A nanobody against a type I restriction-modification specificity domain

The starting design was a nanobody modelled against a type I restriction modification DNA specificity domain-containing protein from Bacilli. All structures and effects here come from a prediction model, and real binding may differ.

Target sequence: MSNNLYRLSDICSPKQWKTISMNQLTDEGYPVYGANGIIGYYSEYTHTEETILITCRGATCGEINICQPYSYVTGNAMALDSLDKEKVDLKYLYYYLKYRGFKDVISGSAQPQITRNNISKIKIYLPDKNRQMLISSSEE

Starting nanobody: QVQLVESGGGLVQPRGSLRLSCAASGFTFSYFPMSWYRQAPGKEREMVSTIKNGDGATNYSDSVKGRFTISRDNAKNTVYLHMNSLKPEDTAVYYCNAEGYDDGPWGQGTQVTVSS

Numbering runs sequentially along each chain, without an antibody scheme. The binder's Phe32 (CDR1) and Tyr101 (CDR3) lay against the target's Met22 and Ile39, while its Met47, Thr50 and Glu99 gathered around the target's Ala59. Binder residues Lys52 and Asp102 formed salt bridges with the target's Glu63 and Arg57, respectively. Each variant was made from, and compared with, the best design so far, called the parent.

The swap N53F, in CDR2, scored below the parent. Asn53 had only grazed the target's Asn36 and Ile38, and with phenylalanine the model could not place the binder reliably. A large ring may fit poorly beside that loop.

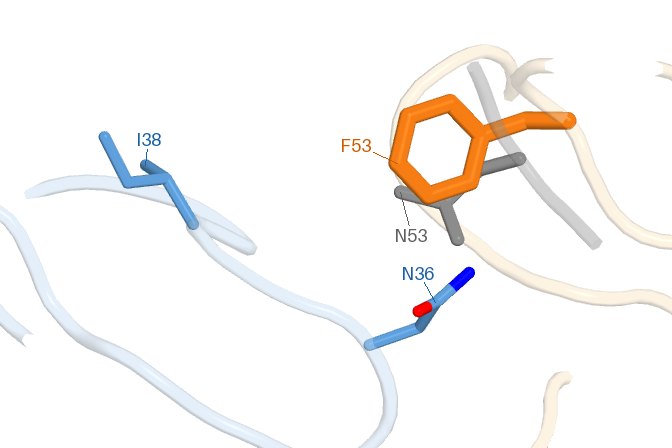
N53F near the target's Asn36 and Ile38, with the old side chain gray, the new one orange and target residues blue. These views use one predicted model apiece and draw its polar contacts as dashes; the text follows the consensus of the predictions, so the two can differ.

Pairing F32V with E99Y reduced predicted binding and left the pose uncertain. Phe32 had covered the target's Met22 and Ile39, and Glu99 had hydrogen-bonded to its Ala59 backbone. Either loss could have been responsible.

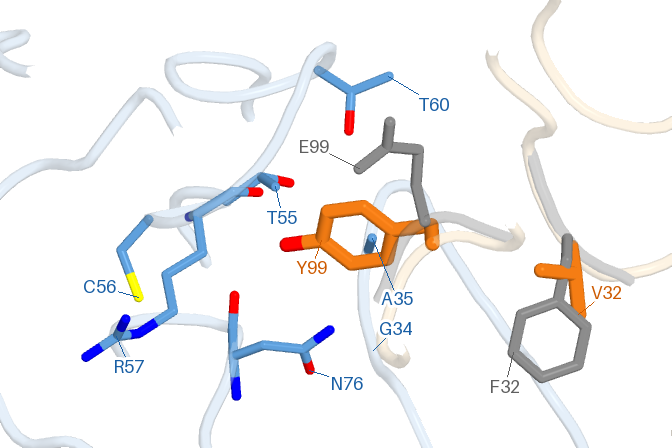
E99Y and F32V laid onto the earlier pose, near the target's Ala35, Arg57 and Thr60.

F32V with D102A also scored lower, without a dependable pose. Besides shrinking the ring at 32, it removed the charge that had paired with the target's Arg57.

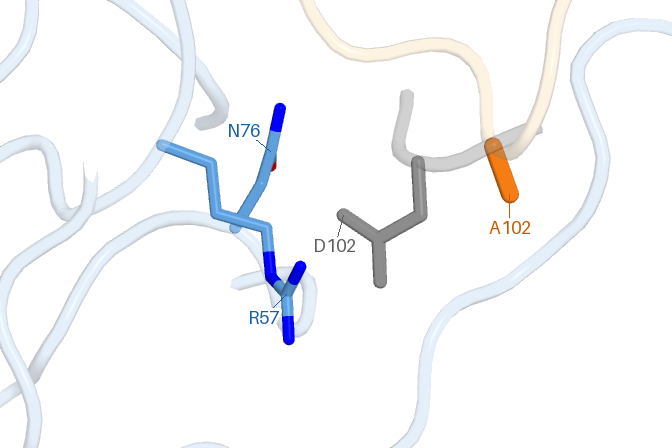
D102A laid onto the earlier pose, near the target's Arg57 and Asn76.

Y31F with D102E improved predicted binding and became the parent. Phe31 kept tyrosine's contacts with the target's Ile39 and Gly40 and added Tyr41, while the longer Glu102 preserved the salt bridge to Arg57. The binder's Asn53 also gained a hydrogen bond to the target's Asn36 backbone. Neither swap was tested alone, so the credit could not be divided.

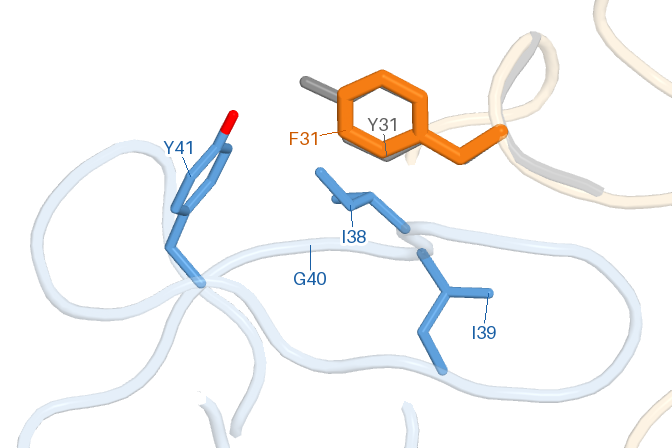
Y31F beside the target's Ile39, Gly40 and Tyr41.

Y101F scored far below the parent. Tyr101 had lain along the target's Thr19 to Met22 and hydrogen-bonded to the Ile20 backbone. Without its hydroxyl no convincing pose emerged, suggesting that this arrangement of the binder relied on the bond.

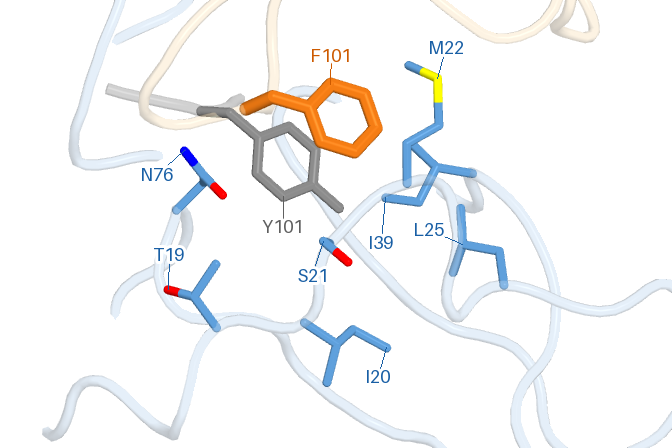
Y101F near the target's Thr19, Ile20, Ser21 and Met22.

With T50N, predicted binding was essentially unchanged, and the parent stayed. One small polar residue replaced another against the target's Ala59, with no new interaction.

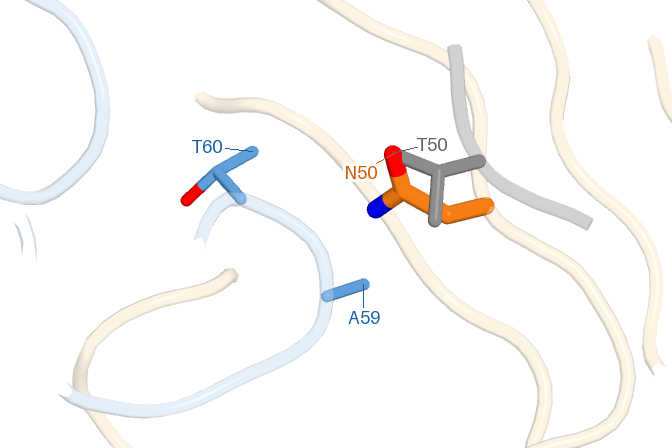
T50N beside the target's Ala59 and Thr60.

F32M sharply reduced predicted binding, and the model found no reliable placement. Methionine is hydrophobic too, but its flexible chain may have supported the target's Met22 and Ile39 less well than a rigid ring.

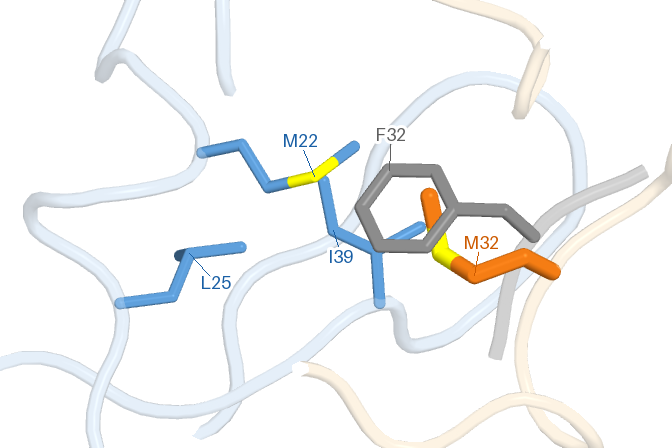
F32M near the target's Met22, Leu25 and Ile39.

F32V with E99W fell far below the parent, with the pose unresolved. Tryptophan put a bulky ring where glutamate had met the target's Gly58 and Ala59, but the accompanying valine obscured its own effect.

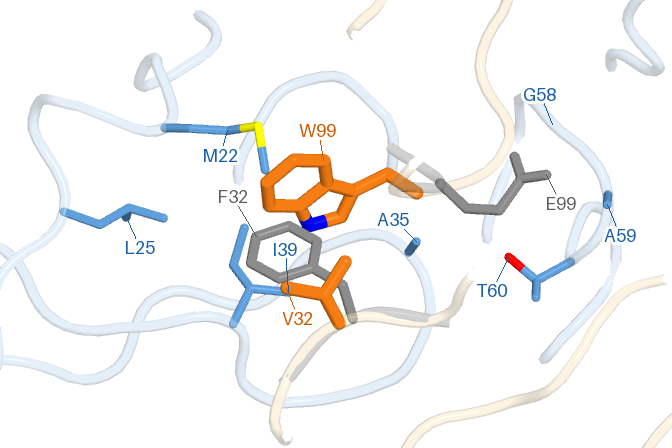
E99W and F32V laid onto the earlier pose, near the target's Met22, Ile39 and Ala59.

F31E, T50Y and Y101F together scored above the parent and were carried forward. The binder shifted. Glu31 left the target's Ile39 to Tyr41 strand and only brushed Asn36, while Tyr50 kept contact with Ala59. Phe101 settled against the target's Met22, Leu25 and Ile39, and the framework's Arg45 and Glu46 reached the target's Gln111 and Ala110. Y101F had been very costly alone, so the new pose probably gave its ring a hydrophobic setting where the hydroxyl was dispensable.

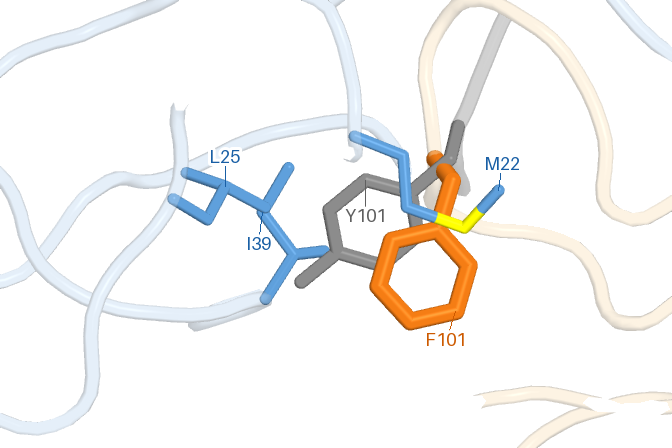
Y101F near the target's Met22, Leu25 and Ile39, with the old binder laid onto the new pose.

Predicted binding improved with G100L and F101T, which made the new parent. Gly100 had offered only backbone hydrogen bonds. Leucine kept the one to the target's Asn76 and added side-chain contact with Met22 and Ile39, while the smaller Thr101 still touched Met22. The pair seemed to pass the hydrophobic role from position 101 to 100.

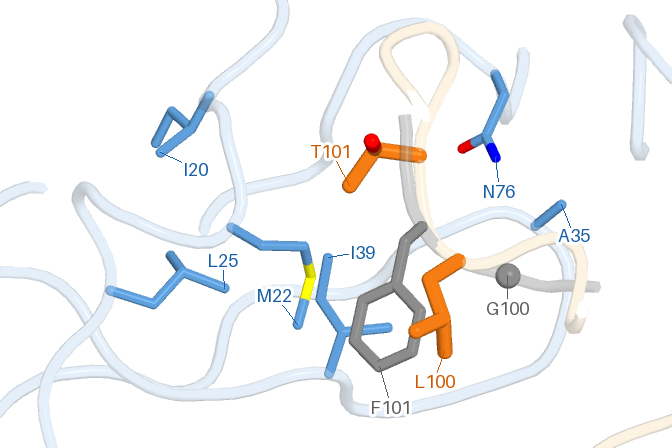
G100L and F101T near the target's Met22, Leu25, Ile39 and Asn76.

E102H scored far below the parent. Glutamate had held a salt bridge to the target's Arg57 and a hydrogen bond to Thr19. Histidine bonded to Arg57 and Asn76 but, being largely neutral, could not replace the charge pair, a plausible cause of the drop. The binder's Leu100 and Asp103 also lost hydrogen bonds to the target's Asn76 and Ser21.

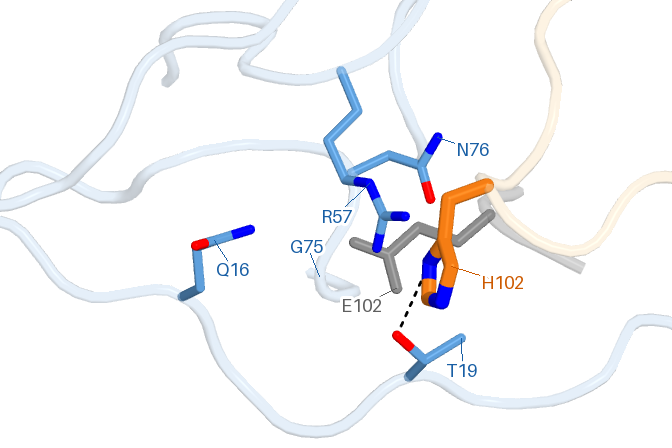
E102H near the target's Thr19, Arg57 and Asn76.

Combining K52M and E99G greatly reduced predicted binding and gave no trustworthy pose. Methionine could not keep lysine's salt bridge to the target's Glu63, and glycine had no side chain to reach the Ala59 backbone. Two likely anchors went at once.

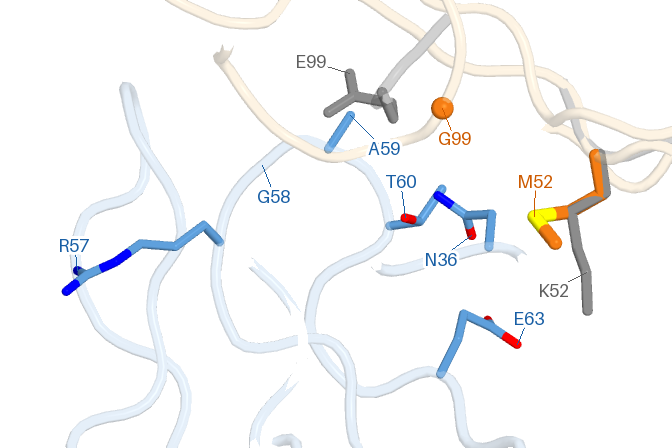
E99G and K52M laid onto the earlier pose, near the target's Ala59 and Glu63.

The variant with F32Y, L100V and T101H landed far below the parent and could not be placed with confidence. All three positions had faced the target's Met22 or Ile39. Adding a hydroxyl, shortening the leucine and introducing a polar ring may together have spoiled that hydrophobic fit.

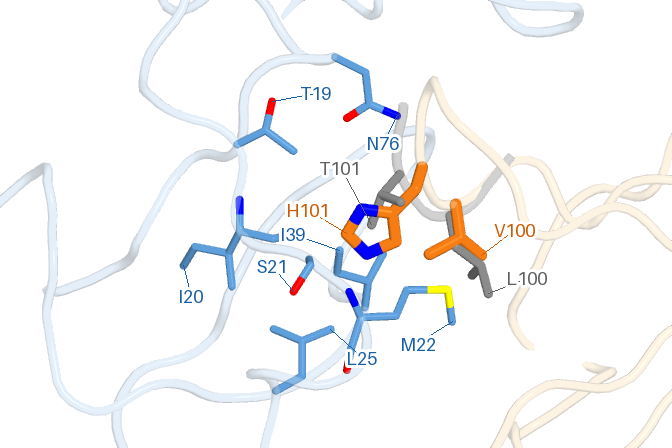
L100V and T101H near the target's Met22, Leu25 and Ile39.

D103P, in CDR3, improved predicted binding and was kept. Aspartate's hydrogen bond to the target's Ser21 disappeared, and proline hardly reached Gln111, so direct contacts did not explain the gain. Proline restricts the backbone and may have favored the shifted pose that followed. There the binder's Phe32 regained the target's Met22, its Tyr37 met Pro112, and its Glu44 bonded to Ser109.

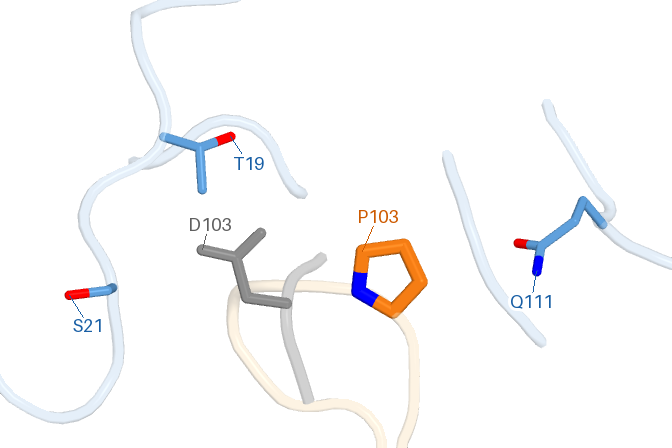
D103P near the target's Thr19, Ser21 and Gln111.

E31R scored above the parent and replaced it. Glutamate had only skimmed the target's Ile38 and Ile39. Arginine lay against Ile39 and formed a salt bridge with the target's Asp27, so its length and positive charge both appeared to suit this site.

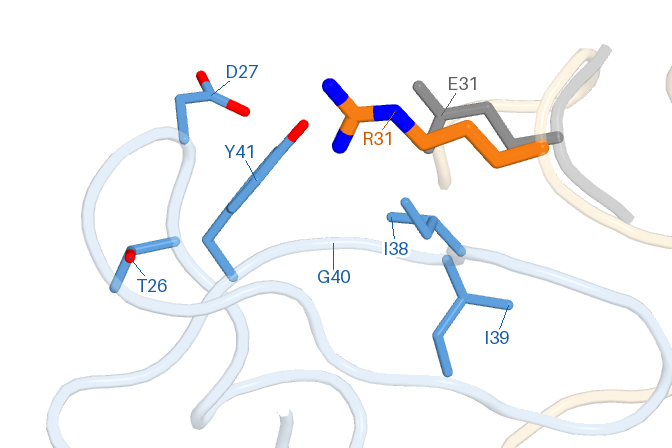
E31R near the target's Asp27 and Ile39.

F32L left predicted binding about level, and the parent was retained. Leucine kept the target's Ile39 but lost Met22. Its branched shape may have served better than methionine's, though the two were tried in different parents.

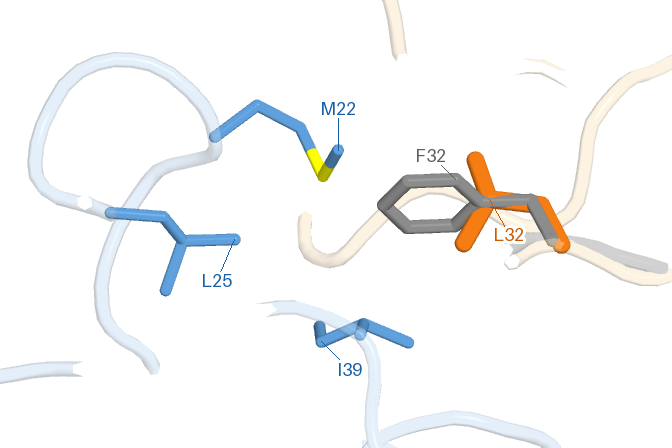
F32L near the target's Met22, Leu25 and Ile39.

R31Y, N53L and E102Y together scored far below the parent, with no settled pose. They removed the salt bridge to the target's Asp27 and the side chain that hydrogen-bonded to Asn36, and put a ring near Ser21. No single swap could be blamed.

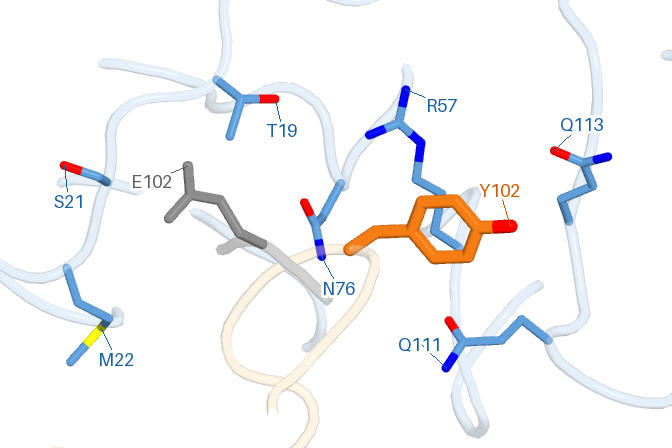
E102Y near the target's Thr19, Ser21 and Arg57.

The best design overall was the E31R variant, which scored far above the start and had a confidently modelled interface. Relative to the starting nanobody, it carried Y31R, T50Y, G100L, Y101T, D102E and D103P.

Final nanobody: QVQLVESGGGLVQPRGSLRLSCAASGFTFSRFPMSWYRQAPGKEREMVSYIKNGDGATNYSDSVKGRFTISRDNAKNTVYLHMNSLKPEDTAVYYCNAELTEPGPWGQGTQVTVSS

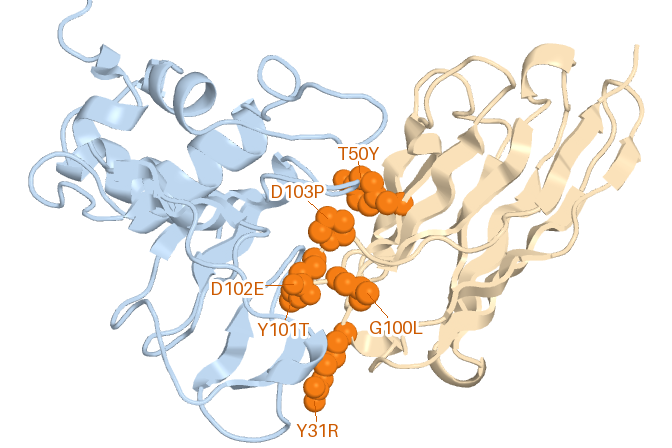
The final complex, with the target pale blue, the binder pale orange and side chains that differ from the start as orange spheres.

The predictions favor covering the target's Met22 and Ile39 with hydrophobic side chains: phenylalanine or leucine at binder position 32, and leucine at 100 beside a small threonine at 101. Around this patch they favor matched polar partners, with the binder's Arg31 facing Asp27, Lys52 and Tyr50 facing Glu63, Asn53 facing Asn36, and Glu99 bonding to the Ala59 backbone. Proline is favored at 103, probably for loop shape. An acidic residue is the safest choice at 102, although Glu102 had lost its Arg57 salt bridge by the final pose and rested against Ser21.

The predictions argue against methionine at 32, histidine at 102 and phenylalanine at 53. Valine at 32 and replacements at 52 or 99 also fared poorly, but were tested only in combinations. As Y101F showed, a swap's predicted value can depend on its neighbors and on the pose.